Scientist: The target is a TfoX N-terminal domain-containing protein from Euzebya, possibly just one domain of it. Its sequence is: MGEKGARLTADATARAEQLVEEWQPLGPVTSKKMFGGHGIFHDGSMFGMVDSKADVFLKARGEDSRVFEDAGSTKHGRMPYWSVPPTVADDEALLREWAQHAIDGIDR

The starting design is a 75-residue minibinder with three helices: SEEEEEEAKKIMRELIEEFEELLRRNPSEEVRMFLKELEWYEDNAGEDLYEAVIAFAQMAMEELLEEIERERERQ

Predicted starting complex, target first:
């Protein structure tokens, strides 16, 4: 099984579905397929992404991005979406806290 | 802001040009489909979604380029 070099869209779909289910306590969270990955929305506003490799990114601008920078996250491209380090991504409770942080900053 | 919108549009245009060049040099159905998707969002996405589209398309481009580079190294 090629874990790299091949697109892993089935794993990305499973990850996106898992996050949508786990993040329901944060409000109405949904997902939509985009470019082989999934956009993650709260009440119709996108705040997160699962790429084709099933890696998670969360939206942050301005001062909100400090949490990401301090943790060693990197911004993907030039847009306000930041990688989530494995230590956070693999911890359900911590990842939910980071997702809430992103949701809180949607309008900023 | 108008400045952020103009920058995002410039980035979107540059990205479309990059996908067009990638398709010319490495024809594939996957690249073609992503280019069509990107062009559709260029015409149809609202401001808030526009940034997300750019980020997704950049990820897709990076993944495609990594695959091409690995193929080249095997040859």
């Amino acid at each position: 099984m090629g874990e790299k070099g091949a697109r892993l869209t089935a794993d990305a779909t499973a990850r996106a579905e898992q996050l949508v289910e786990e993040w329901q306590p944060l409000g109405p969270v949904t997902s939509k397929k985009m470019f082989g990955g999934h956009g993650i929305f709260h009440d119709g506003s996108m705040f997160g992404m699962v790429d084709s490799k099933a890696d998670v990114f969360l939206k942050a601008r301005g001062e909100d991005s400090r949490v990401f920078e301090d943790a060693g996250s990197t911004k993907h491209g030039r847009m306000p979406y930041w990688s989530v380090p494995p230590t956070v991504a693999d911890d359900e409770a911590l990842l939910r806290e980071w997702a809430q942080h992103a949701i809180d900053g949607i309008d900023r | 802001s108008e400045e952020e919108e103009e920058e995002a549009k410039k980035i979107m245009r540059e990205l479309i040009e990059e996908f067009e060049e990638l398709l010319r040099r490495n024809p594939s159905e996957e690249v073609r489909m992503f280019l069509k998707e990107l062009e559709w969002y260029e015409d149809n996405a609202g401001e808030d979604l526009y940034e997300a589209v750019i980020a997704f398309a950049q990820m897709a481009m990076e993944e495609l380029l990594e695959e091409i580079e690995r193929e080249r190294e095997r040859q």

Where on the target does it sit?

Colleague: Across several strands and their adjoining loops. The target's M34, F35, F41, M46, M49 and M79 offer nonpolar surface, with charged residues such as K53 and R61 nearby. Every structure and binding outcome here comes from computation, not experiment. Each trial mutates the template, meaning the best binder so far.

Scientist: The first trial is E63G in helix 3. The glutamate hydrogen-bonds to the target's S52 and touches K53, but lies near the similarly charged D51. Is this predicted to mature affinity?

Colleague: No, predicted affinity stays about flat, so the template stands. Glycine makes no lasting contact. Losing the hydrogen bond may be offset by relieving the repulsion.

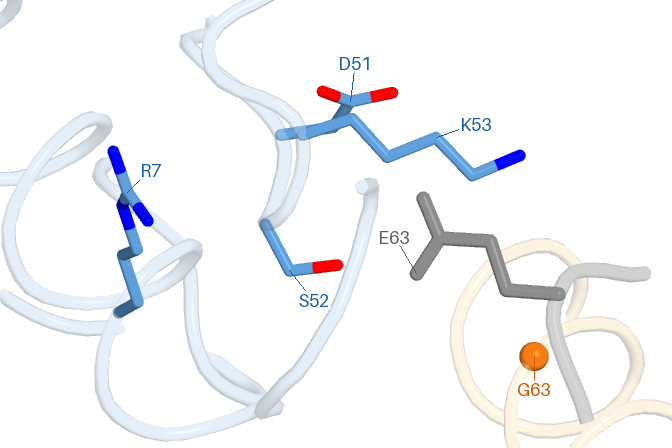
E63G beside target R7, D51, S52 and K53, with the old side chain gray, the new one orange and target residues blue. Dashes in these pictures mark polar contacts in a single prediction; some don't hold up in repeat predictions, and the text doesn't count them.

Scientist: Next, E37I with E66D. In helix 2, E37 lies against the target's F35 and hydrogen-bonds to its backbone; in helix 3, E66 forms a salt bridge with the target's K53. Is modelled binding more or less avid?

Colleague: Far less avid, and the binder can no longer be placed reliably. Isoleucine cannot make that hydrogen bond and aspartate has a shorter reach, but this pair cannot apportion the blame.

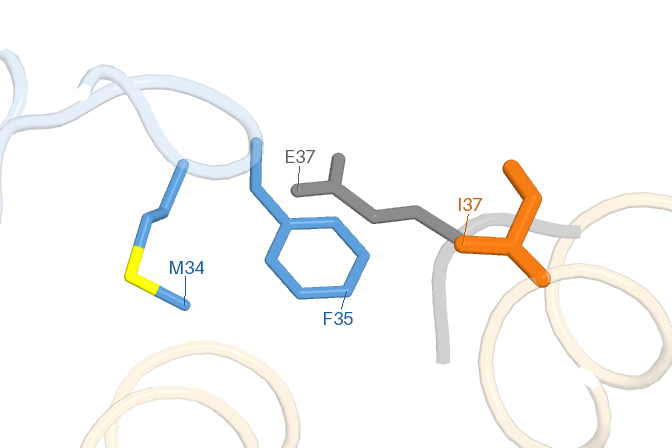
E37I with target M34 and F35.

Scientist: L38Q changes a helix 2 leucine that also rests on the target's F35. What is the predicted effect?

Colleague: Negative, strongly. No dependable binding arrangement emerges. A polar amide is probably a poor substitute for leucine's greasy surface beside an aromatic ring.

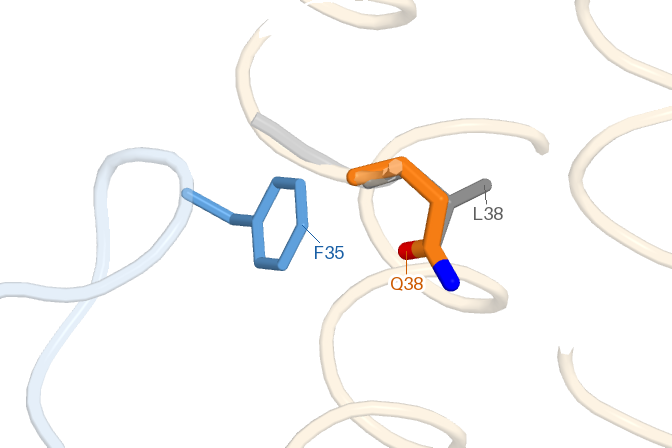
L38Q with target F35.

Scientist: E67, in helix 3, only grazes the target's A6. Would E67Y count as affinity-maturing?

Colleague: No, computed affinity hardly moves, and we keep the template. Tyrosine hydrogen-bonds to the backbone of the target's M1 and leans on E3. Contacts with a chain end, which is often mobile, may be worth little.

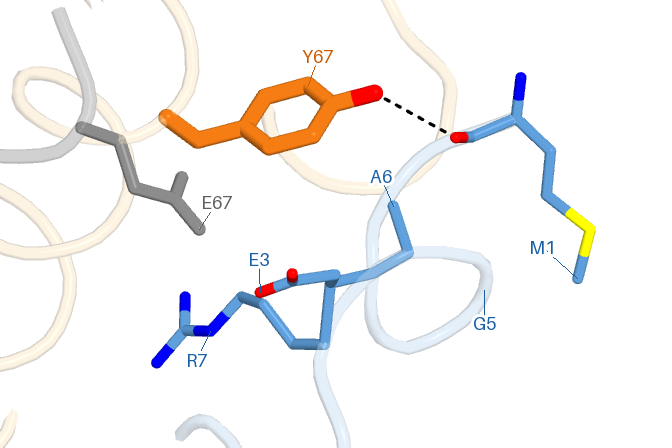
E67Y with target M1, E3, G5, A6 and R7.

Scientist: Q58, on the same helix, brushes the target's H76, G77 and R78. Should Q58K bind more or less avidly?

Colleague: About equally in the prediction, so it is not kept. Lysine settles against the target's H76 but finds no salt bridge, apparently adding little.

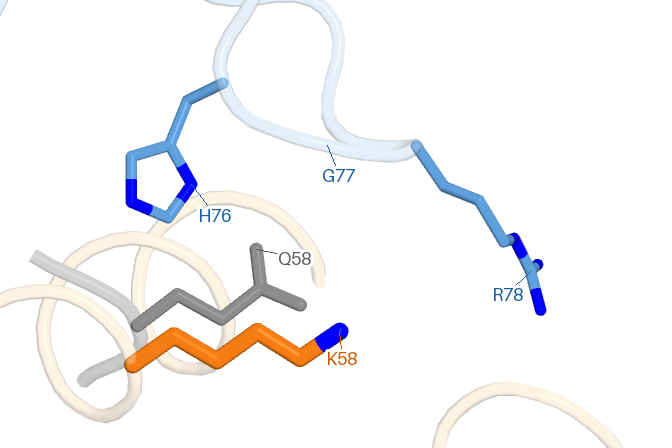
Q58K with target H76, G77 and R78.

Scientist: E30 in helix 2 forms a salt bridge with the target's R7. What does E30A do to predicted binding?

Colleague: The effect is sharply negative, leaving the binder's position uncertain. Alanine cannot pair with arginine, which suggests that this charge pair helps hold the starting design in place.

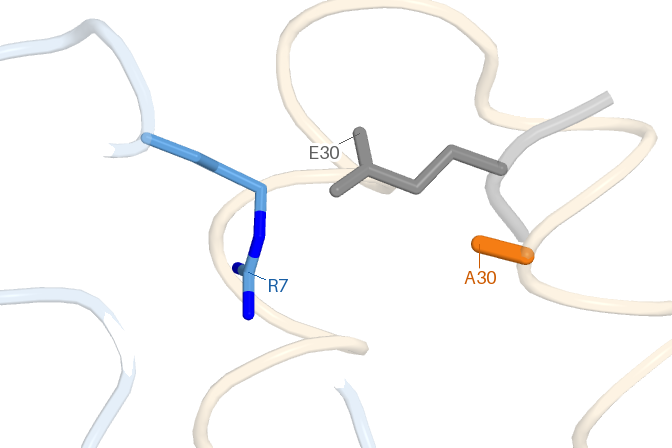
E30A laid onto the earlier design's pose, with target R7.

Scientist: Now E37V alone, replacing the glutamate that hydrogen-bonds to the target's F35 backbone. Does it mature affinity?

Colleague: No, it severely erodes predicted affinity, and no trustworthy complex appears. Like isoleucine, valine lacks a side-chain acceptor and is a poorer helix former. Changing position 37 is evidently enough to do the damage.

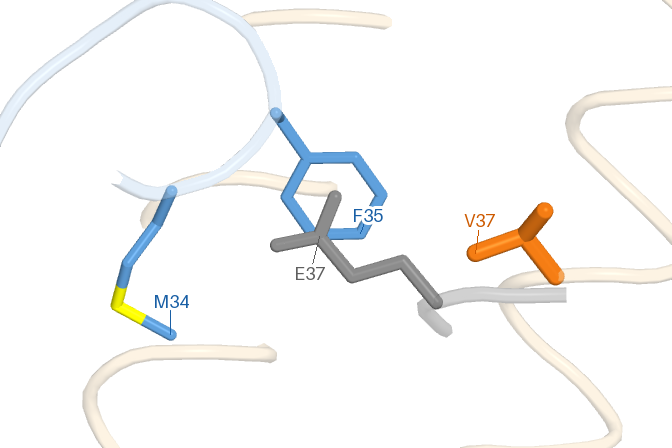
E37V with target M34 and F35.

Scientist: E51W and I54E come together in helix 3. E51 pairs with the target's R61 and touches M79 and P80, while I54 rests on M79. More avid or less?

Colleague: Much less, by the prediction, with no reliable placement. One mutation trades a salt bridge for bulk, and the other puts charge against methionine. Either or both could be responsible.

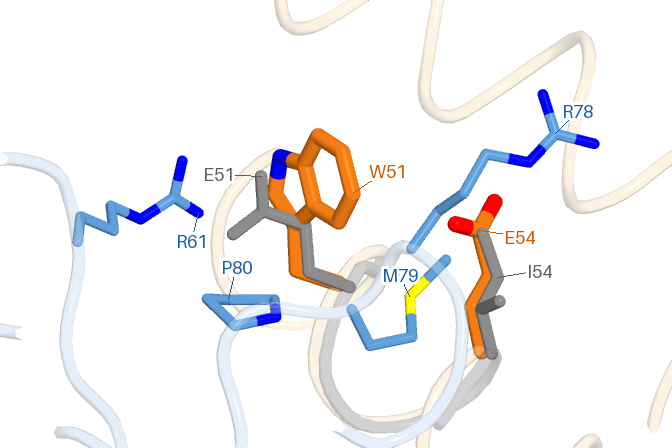
E51W and I54E with target R61, R78, M79 and P80.

Scientist: What about F34Y with V53A? Both old residues contact the target's F35, from helices 2 and 3 respectively. What is the computed effect?

Colleague: Positive, and this becomes the template. Y34 stays against the target's F35, while A53 only skims M34 and F35. Binder E7 and D48 gain salt bridges to target R78 and K59, binder A55 gains a backbone hydrogen bond to target H76, and binder E63 escapes target D51. The binder may have settled differently, but neither mutation can be credited alone.

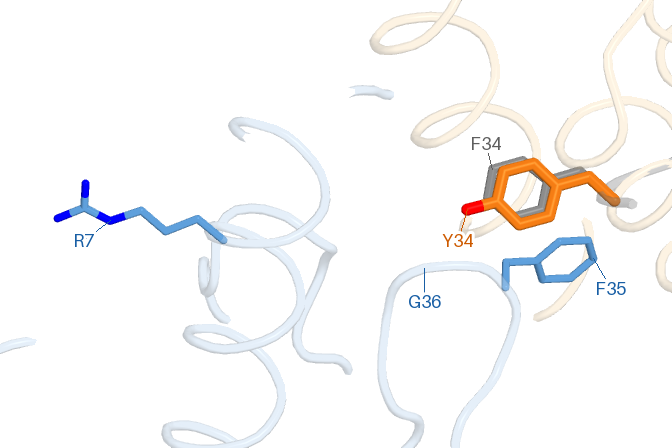
F34Y with target R7, F35 and G36.

Scientist: A57 in helix 3 also touches the target's F35. Is A57Q expected to mature affinity?

Colleague: No, it erodes predicted affinity drastically, and the docking becomes uncertain. Alanine probably leaves room for the ring that a longer, polar glutamine would crowd.

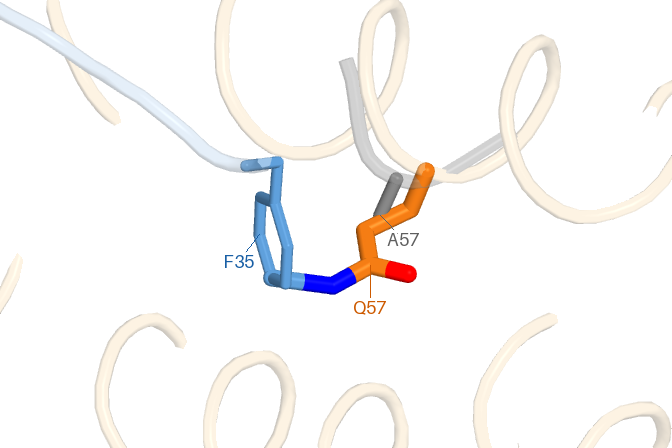
A57Q with target F35.

Scientist: Consider I11E with A53M. In helix 1, I11 lies against the target's R78, and A53 lightly meets target M34 and F35. How avid is this variant?

Colleague: Far less avid than the template in the model. Yet E11 forms a salt bridge with the target's R78, and M53 contacts F35, though binder D48 loses target K59. These contacts hardly explain so large a drop. Crowding at 53 or a destabilized helix 1 is possible.

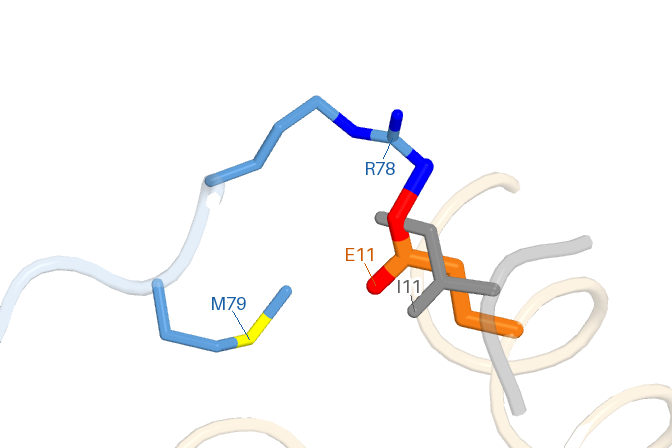
I11E with target R78 and M79.

Scientist: D48M replaces the helix 3 aspartate paired with the target's K59. What is the predicted effect?

Colleague: Negative. Methionine reaches the target's S45 and M46, but the salt bridge goes. Binder A52 also loses target Y81, and binder A55 its hydrogen bond to target H76. The new nonpolar contact seemingly cannot repay those losses.

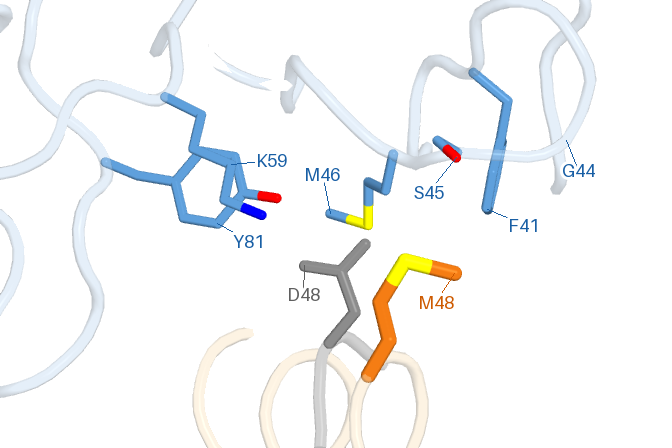
D48M with target F41, G44, S45, M46, K59 and Y81.

Scientist: E37K reverses the charge of the residue bonded to the target's F35 backbone. Is that affinity-maturing?

Colleague: No, computed affinity falls steeply. Lysine still touches the target's F35 but loses the hydrogen bond. Binder E14 gains a salt bridge to target R78, while binder A52 loses target Y81. Isoleucine, valine and lysine all lack an acceptor for a backbone NH, the likeliest common explanation.

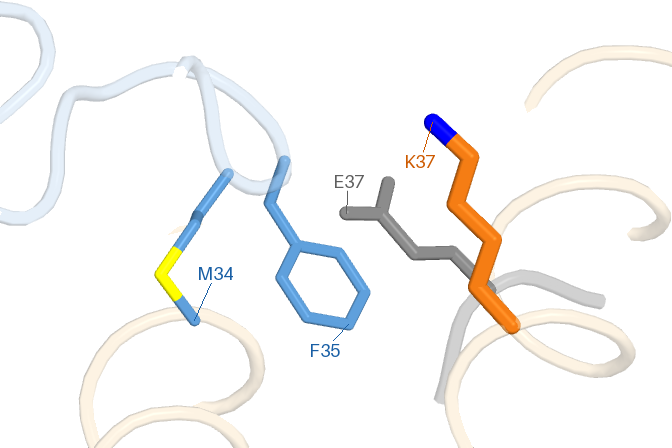
E37K with target M34 and F35.

Scientist: F56, in helix 3, nestles among the target's M34, F35, G37, H38, G39, M46 and M49. Would F56M bind more or less avidly?

Colleague: More avidly, the model predicts, making it the new template. Methionine keeps the same neighbors, and its flexible chain may fit this glycine-lined patch better than a rigid ring. Binder Y34 now hydrogen-bonds to the target's F35 backbone and touches G36. Binder E51 takes over target K59 from binder D48, while binder A52 and A55 lose target Y81 and M49 respectively.

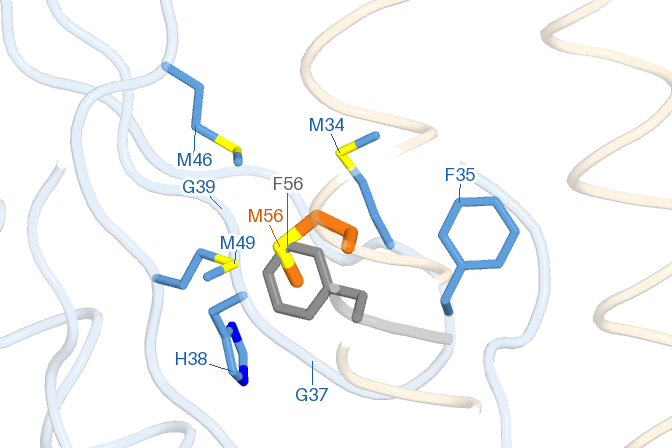
F56M with target M34, F35, G37, H38, G39, M46 and M49.

Scientist: Take A53M with E67M. In this template, A53 sits against the target's F35 and E67 just reaches its R7. What is the expected effect on binding?

Colleague: Heavily negative. M53 contacts the target's M34 instead, and M67 finds no stable partner. Despite some new packing elsewhere, binder Y34 loses its hydrogen bond and its contact with target G36, and binder L49 leaves target F41. Both variants with M53 fare badly, which suggests crowding, though neither isolates it.

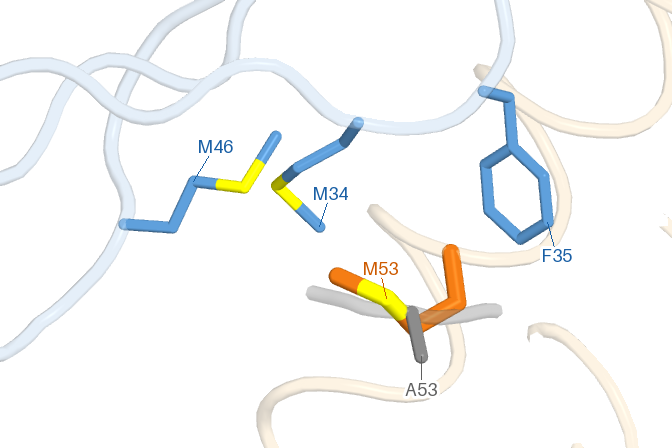
A53M with target M34, F35 and M46.

Scientist: E4 in helix 1 has no persistent contact with the target. Does E4A mature affinity?

Colleague: No, predicted affinity is essentially level, and the template stays. Alanine makes no contact either, as expected away from the interface. Binder E66 regains target K53 and binder A52 loses target M34, with no clear net effect.

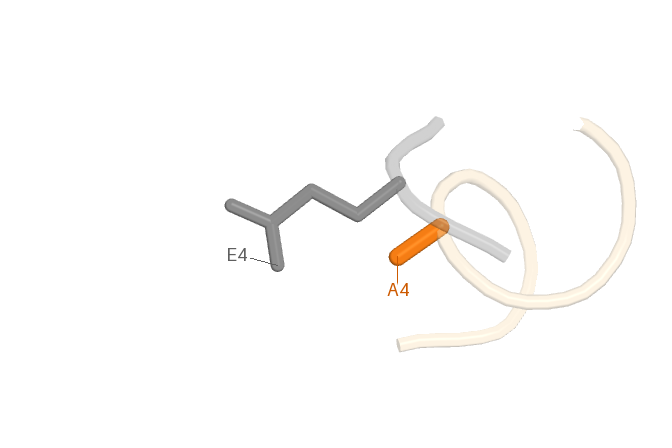
E4A, with no target residue close enough to draw.

Scientist: E62 in helix 3 hydrogen-bonds to the target's H76. Is E62S modelled to bind more or less avidly?

Colleague: More avidly, so it becomes the template. Serine keeps that bond with a shorter, uncharged side chain, perhaps letting the helix sit closer. Binder E63 now touches target D51, and binder E66 pairs with target K53. However, binder E51 loses its salt bridges, binder A52 loses target M34, and binder R74 nears the likewise positive target K4, so the contacts only partly explain the gain.

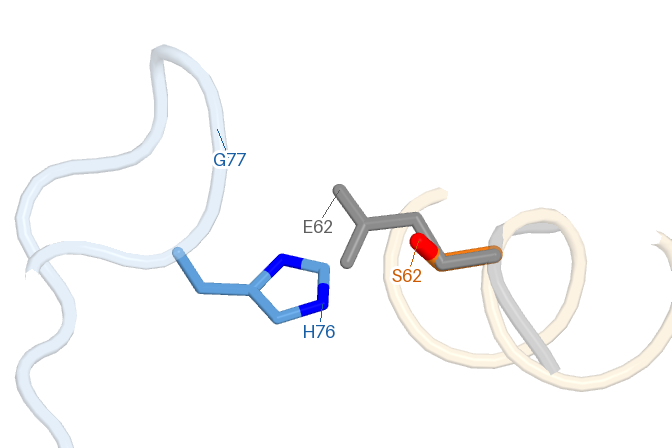
E62S with target H76 and G77.

Scientist: Which design comes out best overall?

Colleague: The one carrying F34Y, V53A, F56M and E62S. Its interface is confidently modelled, and its predicted binding is far better than the starting design's: SEEEEEEAKKIMRELIEEFEELLRRNPSEEVRMYLKELEWYEDNAGEDLYEAAIAMAQMAMSELLEEIERERERQ

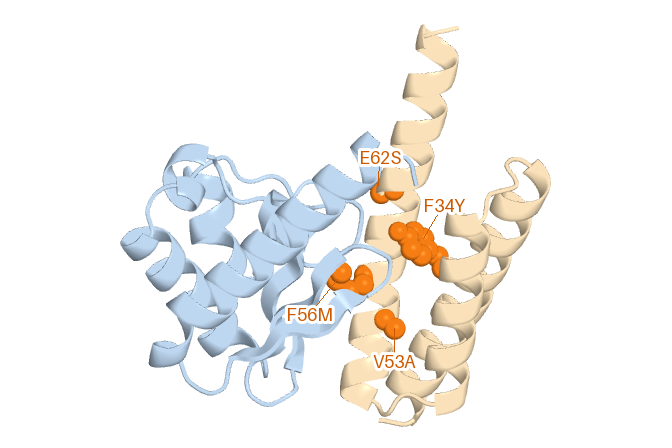
The whole final complex, with the target pale blue, the binder pale orange and side chains that differ from the start as orange spheres.

Scientist: So what does this target want from a binder?

Colleague: The predictions favor a close fit around the target's F35. The binder supplies aromatics at 34 and 41, leucine at 38 and small side chains at 53 and 57, with E37 and Y34 hydrogen-bonding to the target's backbone. Flexible, nonpolar M56 covers the neighboring strands, flanked by binder L49, A52 and M59, and a small polar residue at 62 suits the target's H76.

They also favor keeping the binder's acidic E30 and D48, although neither salt bridge persists in the final model. Positions 4, 58, 63 and 67 each tolerate the single mutation tried. The things to avoid are losing the acceptor at 37, placing glutamine at 38 or 57 and, less certainly, adding bulk at 53.